Q: How does a binder grip a surface where many acidic side chains surround a hydrophobic patch and exposed backbone? That is the problem posed by this site on a DUF1292 domain-containing protein from Paenibacillus.

The target: MSPQRGTKLKEKYGKFIELTSGDGSETAYRIMSEFQLGEHYYAALQSEAMREEGEVEMLRLVVGGEELQLENIESDEEWETAAEAYDTLCFDEHDS

The starting nanobody: QVQLQESGGGLVQPGGSLRLSCAASGGISSNSEMSWVRQAPGEGREWVSSIKVRRDRIFYADSVKGRFTIARDNVKNTLYLLMDSLKSDDTAVYYCAKLKAYLPPGPEFHWGQGTQVTVSS

Backbone model:
Amino acid sequence: MSPQRGTKLKEKYGKFIELTSGDGSETAYRIMSEFQLGEHYYAALQSEAMREEGEVEMLRLVVGGEELQLENIESDEEWETAAEAYDTLCFDEHDS
Amino acid sequence: QVQLQESGGGLVQPGGSLRLSCAASGGISSNSEMSWVRQAPGEGREWVSSIKVRRDRIFYADSVKGRFTIARDNVKNTLYLLMDSLKSDDTAVYYCAKLKAYLPPGPEFHWGQGTQVTVSS
């Protein structure tokens, strides 16, 4: 199944989104990619600290009516599949 | 369904140590953010420590830094809180929490039932 690019998060939040951690703190993340893959929609997000390490956070977007939520991907298999899809989309991109 | 069950609490003297456990029946995935949160009588919940499992990034509240250690066992799906140099101010019910959602009205958590820790001379 090939990932299909989308703009659901970017249309609502722009290029950056604030995520809340367990300690209640908020950190700005750049929306690196968002895409549909099968039944689920994913986002690859990156904070400034993660950029220095070359890392991204993969989360699932859940849509409930007009509200959006970002949730953990509980399955390691699902996470790896989403990460591979992200890598595929990144590989097809040129420098920006 | 995620179910979290804490254990290991008890009565201990100041300066003593305890090891809390949190069994996660739904497992602790590599993607989870797990936390310990405590609540003293008549007070709100106070965040204690968190671990972002995939990256083994660990965070502590200033009040416990250097005394408490968060750890996990992926095989047993168990989160631990090793508490050393306990003080009376550490008396509280300790909850295990698993971060569920990141956006408003979040954050949202799955919560355990709590385990009582009492530090008294």
């Amino acid at each position: 199944m090939s990932p299909q690019r989308g703009t659901k998060l970017k249309e609502k939040y722009g290029k950056f989104i604030e995520l809340t951690s367990g300690d209640g703190s908020e950190t700005a993340y750049r929306i690196m990619s968002e895409f549909q893959l099968g039944e689920h929609y994913y986002a690859a997000l990156q904070s400034e600290a993660m950029r220095e390490e070359g890392e991204v956070e993969m989360l699932r977007l859940v849509v409930g009516g007009e509200e959006l939520q970002l949730e953990n991907i509980e399955s390691d298999e699902e996470w790896e599949t989403a990460a591979e899809a992200y890598d595929t989309l990144c590989f097809d991109e040129h420098d920006s | 369904q995620v179910q979290l069950q804490e254990s290991g609490g008890g009565l201990v003297q100041p300066g003593g140590s305890l090891r809390l456990s949190c069994a996660a029946s739904g497992g602790i995935s590599s993607n989870s953010e797990m936390s310990w949160v405590r609540q003293a009588p008549g007070e709100g919940r106070e965040w204690v420590s968190s671990i972002k499992v995939r990256r083994d990034r660990i965070f502590y509240a200033d009040s416990v830094k250097g005394r408490f250690t968060i750890a996990r066992d992926n095989v047993k799906n168990t989160l631990y809180l090793l508490m050393d140099s306990l003080k009376s101010d550490d008396t509280a019910v300790y909850y295990c929490a698993k971060l569920k959602a990141y956006l408003p009205p979040g954050p949202e958590f799955h919560w355990g039932q709590g385990t009582q820790v009492t530090v008294s001379s």

A: It has to repay the cost of stripping water from those polar groups. All structures and outcomes here are model predictions, untested by experiment. Edits are always in the binder, and numbering runs sequentially along each chain, not by an antibody scheme.

Q: The starting design is the incumbent. Its R57 in CDR2 has no stable partner, while Y102 in CDR3 lies against target L19, L59 and L70 through N72, hydrogen-bonding to Q69, L70 and N72. Is R57S/Y102P a predicted improvement?

A: No, it's a step backward, with no reliable pose. Proline removes both an aromatic ring and a backbone NH, a plausible cause, though this candidate cannot separate the edits.

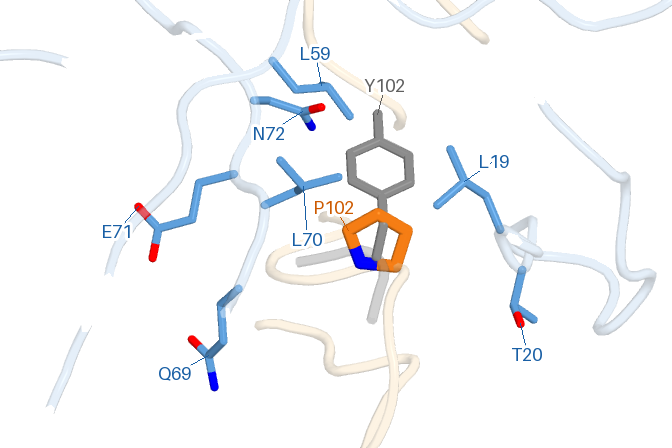
Y102P near target L19, L59 and L70, with the old side chain gray, the new one orange and target residues blue. Each close-up shows one of several predicted models, with close polar atoms joined by dashes; the text follows the consensus of the predictions, so the two can differ.

Q: Binder R54, also in CDR2, rests on target W79. Is R54Y/R57H expected to bind more tightly than the incumbent?

A: No, about as tightly, so the incumbent stays. Y54 still meets target W79, and binder H57 finds no lasting partner. A ring can probably cover tryptophan much as arginine's flat end does.

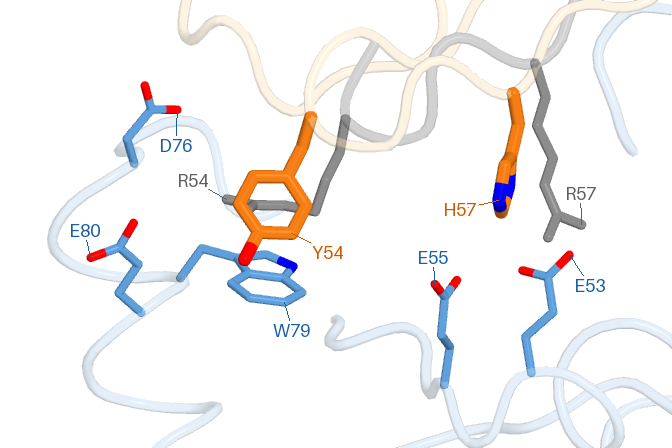
R54Y/R57H with target E53, E55, W79 and E80.

Q: F109 in CDR3 sits against target G22. Which way does predicted affinity move with F109H?

A: Downward. The candidate has no dependable placement, so contacts cannot explain it. A smaller, more polar ring may cover that loop poorly or support CDR3 less well.

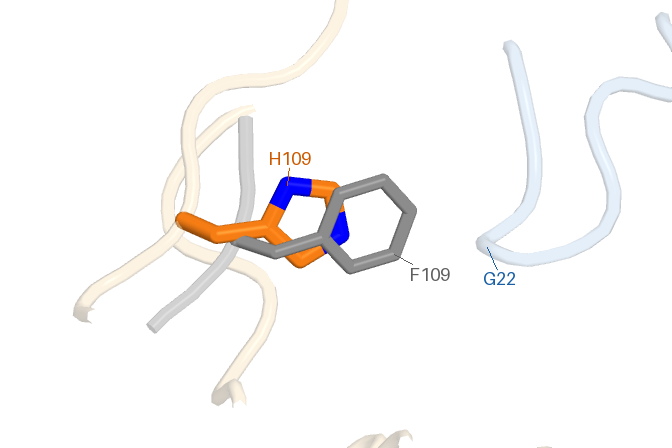
F109H beside target G22.

Q: P104 in CDR3 only grazes target Q69. Is P104S modelled as a tighter or looser binder than the incumbent?

A: Neither. The serine's backbone hydrogen-bonds to target Q69, while binder Y102 loses contact with target E71. The small changes may cancel.

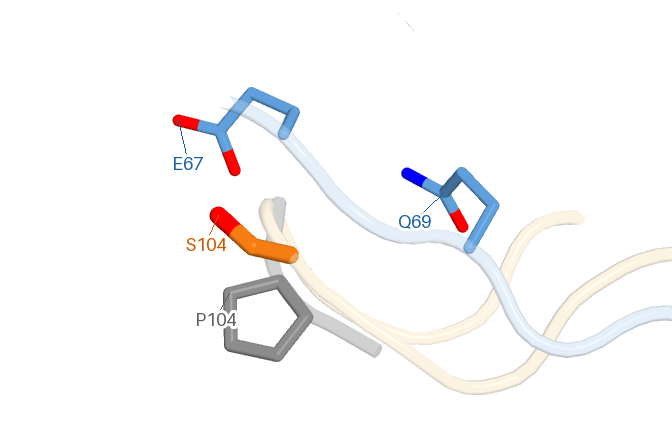
P104S near target E67 and Q69.

Q: P107, further along CDR3, presses against target T20. Does P107A improve predicted binding?

A: Yes, greatly, and it becomes the incumbent. Alanine itself hardly reaches target T20, but binder A101 gains contact with target E71, binder P104 with target I17, and the backbone of binder P105 bonds to target T20. Binder E33 loses its bond to target G22, and binder Y102 its contacts with target Q69 and E71. Removing proline's constraint probably lets the loop settle better.

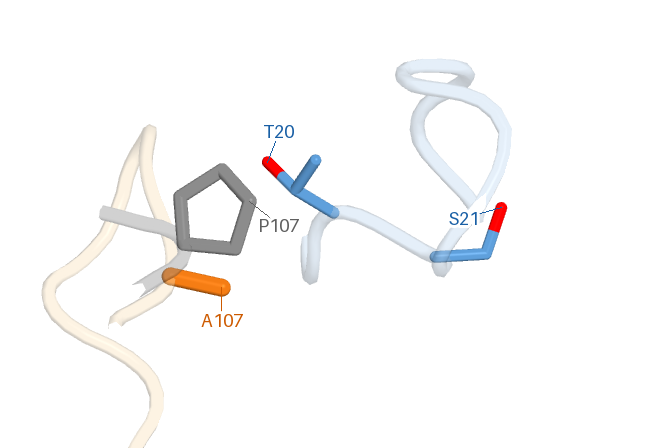
P107A beside target T20 and S21.

Q: In this incumbent, R57 forms salt bridges with target E53 and E55, and L99 in CDR3 brushes target N72 and E74. Is R57S/L99E predicted to bind more tightly?

A: No, far less tightly, and no convincing pose emerges. Removing a positive charge and adding a negative one likely suits this acidic surface badly, though neither edit can be blamed alone.

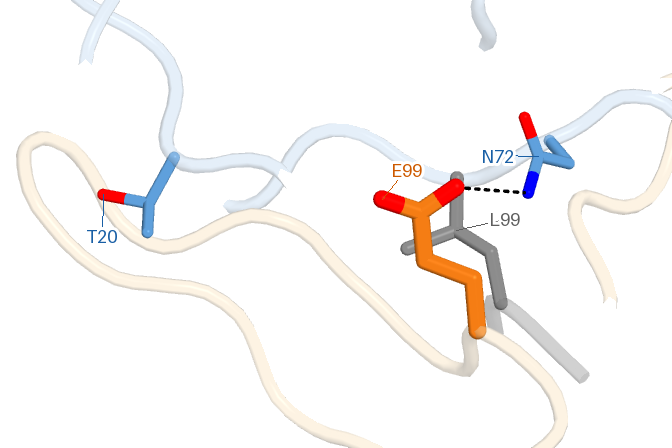
L99E near target T20 and N72.

Q: Binder F109 now only skims target G22. Where does computed affinity go with F109Y?

A: It stays about level. Tyrosine lightly touches target S21 and G22. Given the earlier histidine result, a six-membered ring may matter here, with the hydroxyl adding little.

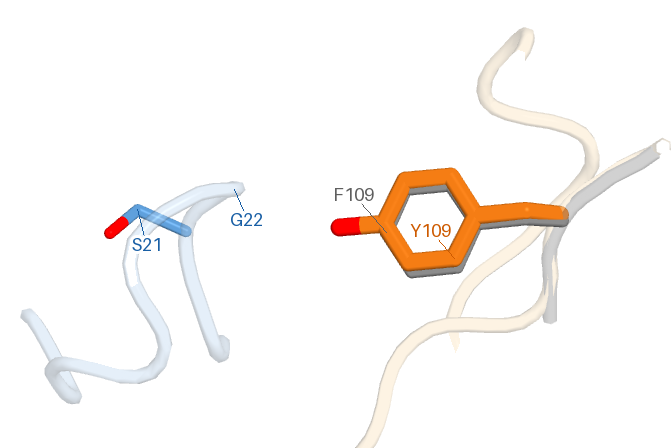
F109Y beside target S21 and G22.

Q: S32 in CDR1 grazes target N72 and E74. Binder Y102 nestles against target L19, L59 and L70, pairing backbones with L70. Is S32I/Y102L predicted to be tighter or looser?

A: Much looser. I32 contacts target E74. Binder L102 keeps the backbone pairing and touches target L19 and T20, but no longer packs against L59 or L70. Binder N31 and P105 also lose backbone hydrogen bonds, while E33 regains its bond. Leucine may underfill the hydrophobic patch, although the isoleucine could contribute.

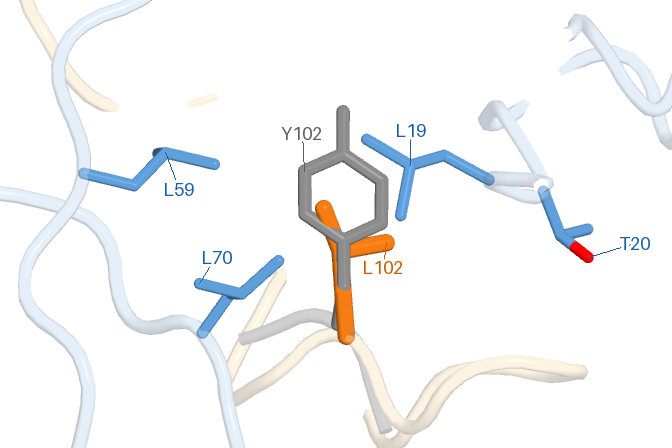
Y102L among target L19, T20, L59 and L70.

Q: With those same tyrosine contacts at stake, is Y102P alone an improvement in the model?

A: No, it's a large step backward, without a trustworthy pose. This isolates the position, and suggests that the ring, the backbone pairing or both anchor CDR3.

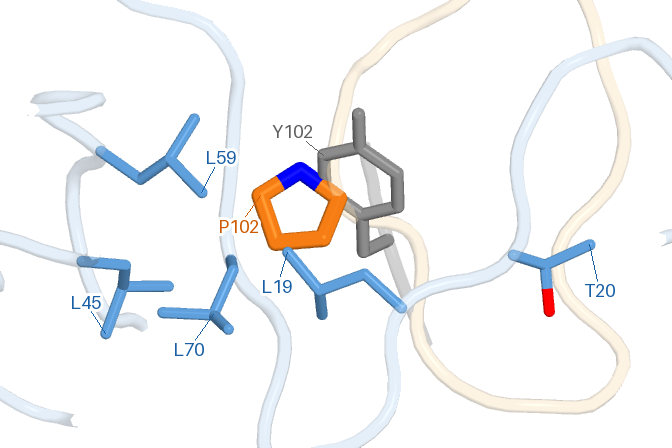
Y102P laid onto the earlier design's pose, near target L19, L59 and L70.

Q: S29 in CDR1 hydrogen-bonds to the backbone and side chain of target E74. Is S29R expected to bind more tightly?

A: No, about as tightly. Arginine reaches target D76 and forms a salt bridge with E80, but the binder shifts. Its V2 and E33 gain contacts, while its N31 loses bonds to target N72 and I73. The new charge pair seems to be offset by that rearrangement.

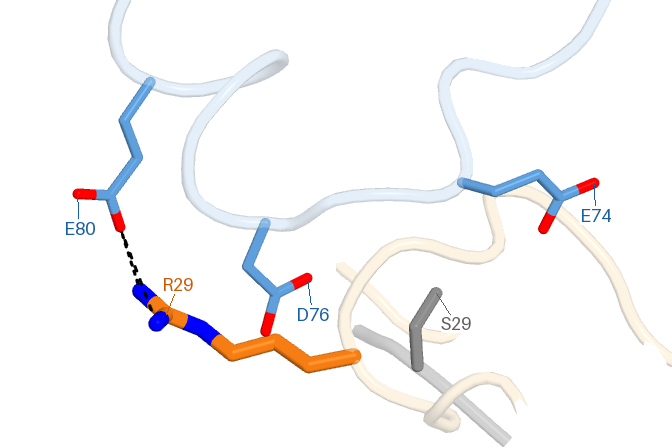
S29R with target E74, D76 and E80.

Q: S30 in CDR1 hydrogen-bonds to target D76, and binder P104 now lies against target Y13 and I17. Which direction does predicted affinity move with S30R/P104T?

A: Upward, and both edits join P107A in the incumbent. R30 forms salt bridges with target D76 and E80. Binder T104 keeps contact with target I17 and hydrogen-bonds to Y13 and the L68 backbone. The bond to target T20 passes from binder P105 to G106. Both new side chains look complementary, so the credit cannot be divided.

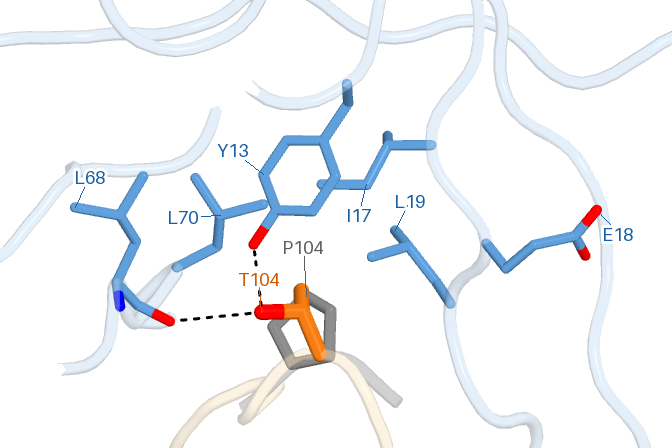
P104T among target Y13, I17 and L68.

Q: In CDR3, K98 pairs its charge with target E74, and binder A101 touches target E71. Is K98Y/A101F computed to be tighter or looser?

A: Neither; it roughly matches the incumbent. Y98 hydrogen-bonds to target E74, and binder F101 covers target Q69 and E71. Elsewhere in the binder, S29 and E33 gain contacts while N31, W47 and R54 lose some. Extra packing may compensate for lost salt bridges.

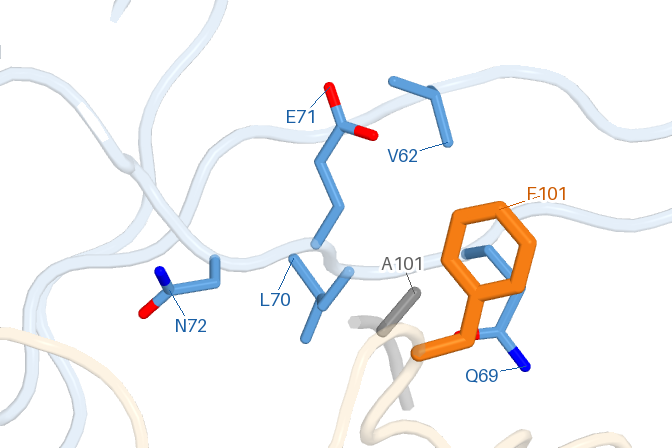
A101F beside target Q69 and E71.

Q: Binder T104 touches target I17 and bonds to Y13 and L68. Is T104L a predicted improvement?

A: No, it's on par, and threonine stays. Leucine trades the hydrogen bonds for packing against target Y13, I17 and L70. This spot apparently accepts either chemistry.

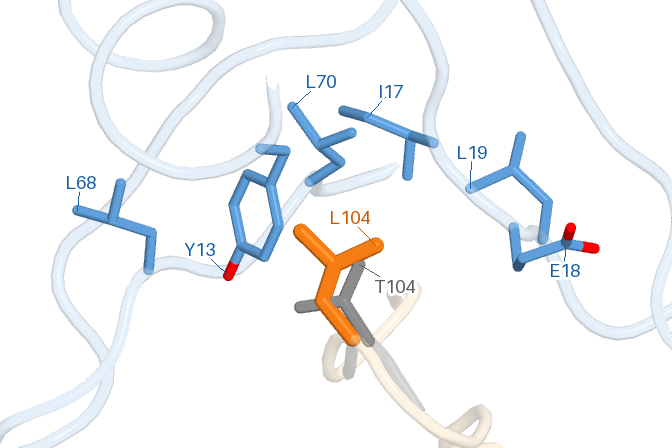
T104L among target Y13, I17, L68 and L70.

Q: Binder R30 bridges target D76 and E80, and binder Y102 still covers the target's leucine patch. Is R30Y/Y102D modelled to bind more tightly?

A: No, far less tightly, and its placement is uncertain. One edit removes a charge that complements the acids, and the other would put a carboxylate among leucines. Either could be costly.

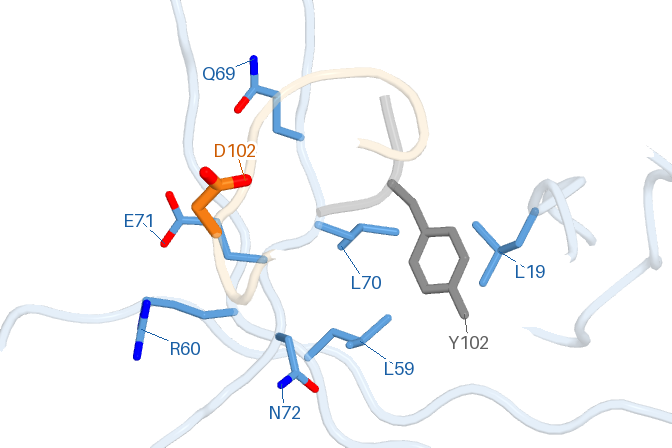
Y102D laid onto the earlier design's pose, near target L19, L59 and L70.

Q: The incumbent's Y102 also retains its backbone bond to target L70. Which way does predicted affinity move with Y102P in this background?

A: Downward. Proline touches target L19 and L59 and makes a backbone bond with T20, but loses L70. Neighbouring contacts reshuffle, with binder A101 leaving target E71. Proline seems only a partial substitute, being smaller and unable to donate a backbone hydrogen bond.

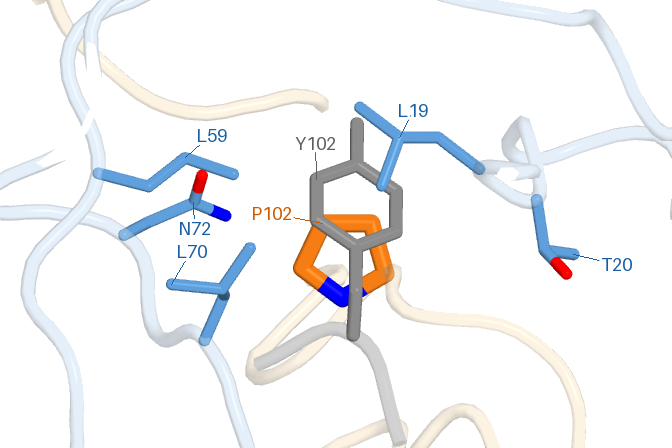
Y102P with target L19, T20, L59 and L70.

Q: Binder R54 now both rests on target W79 and forms a salt bridge with E80. Is R54V expected to be tighter or looser?

A: Looser. Valine keeps no persistent contact, and binder N31 loses its bond to target N72. Since tyrosine is tolerated in an earlier candidate, reach and a flat surface may matter more than charge.

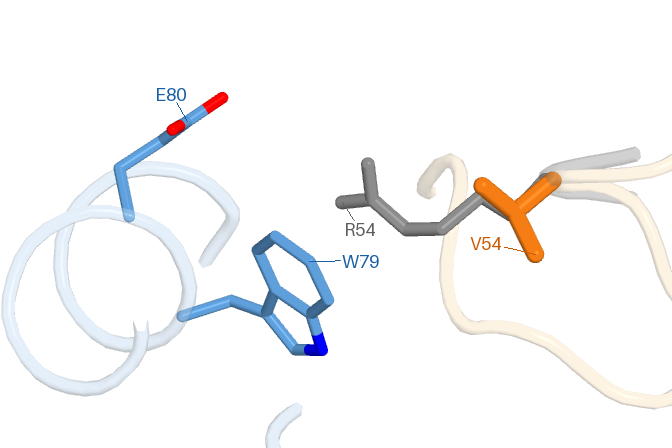
R54V near target W79 and E80.

Q: R30H/S32K replaces the arginine paired with target D76 and E80, and the serine brushing target N72 and E74. Is it a predicted improvement?

A: No, it's a large step backward. H30 lies against target D76 and W79 without salt bridges. Binder K32 pairs with target E74 and bonds to the I73 backbone. Despite other gains, binder S29 and N31 lose their bonds along target N72 through E74. A new salt bridge apparently cannot repay those losses, though neither edit is isolated.

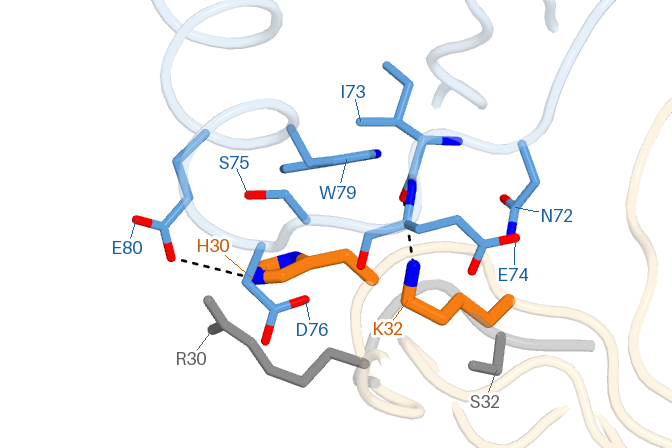
R30H/S32K with target I73, E74, D76, W79 and E80.

Q: Which design comes out best overall?

A: S30R/P104T/P107A, predicted to bind far better than the start, with moderate confidence in its modelled interface.

Its sequence: QVQLQESGGGLVQPGGSLRLSCAASGGISRNSEMSWVRQAPGEGREWVSSIKVRRDRIFYADSVKGRFTIARDNVKNTLYLLMDSLKSDDTAVYYCAKLKAYLTPGAEFHWGQGTQVTVSS

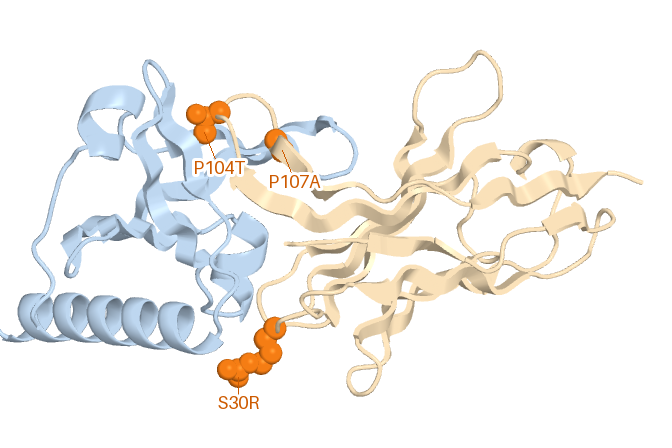
The final complex, with the target pale blue, the binder pale orange and the S30R/P104T/P107A side chains as orange spheres.

Q: What does this target want from a binder?

A: The predictions favor tyrosine at binder position 102, covering target L19, L59 and L70 and pairing with the L70 backbone. Nearby in CDR3, they favor alanine over proline at 107, threonine or leucine at 104, and phenylalanine or tyrosine at 109.

Around the acids, the favored design has arginine at 30 facing target D76 and E80, and a long or aromatic side chain at 54 reaching target W79. Binder R55, R57 and K98 supply further salt bridges, while binder S29 and N31 hold the target's backbone.

The predictions argue against proline at 102, histidine at 109 and valine at 54. Less directly, from paired edits, they disfavor leucine at 102, acids at 99 or 102, and CDR1 changes that give up both the arginine's salt bridges and the neighbouring hydrogen bonds.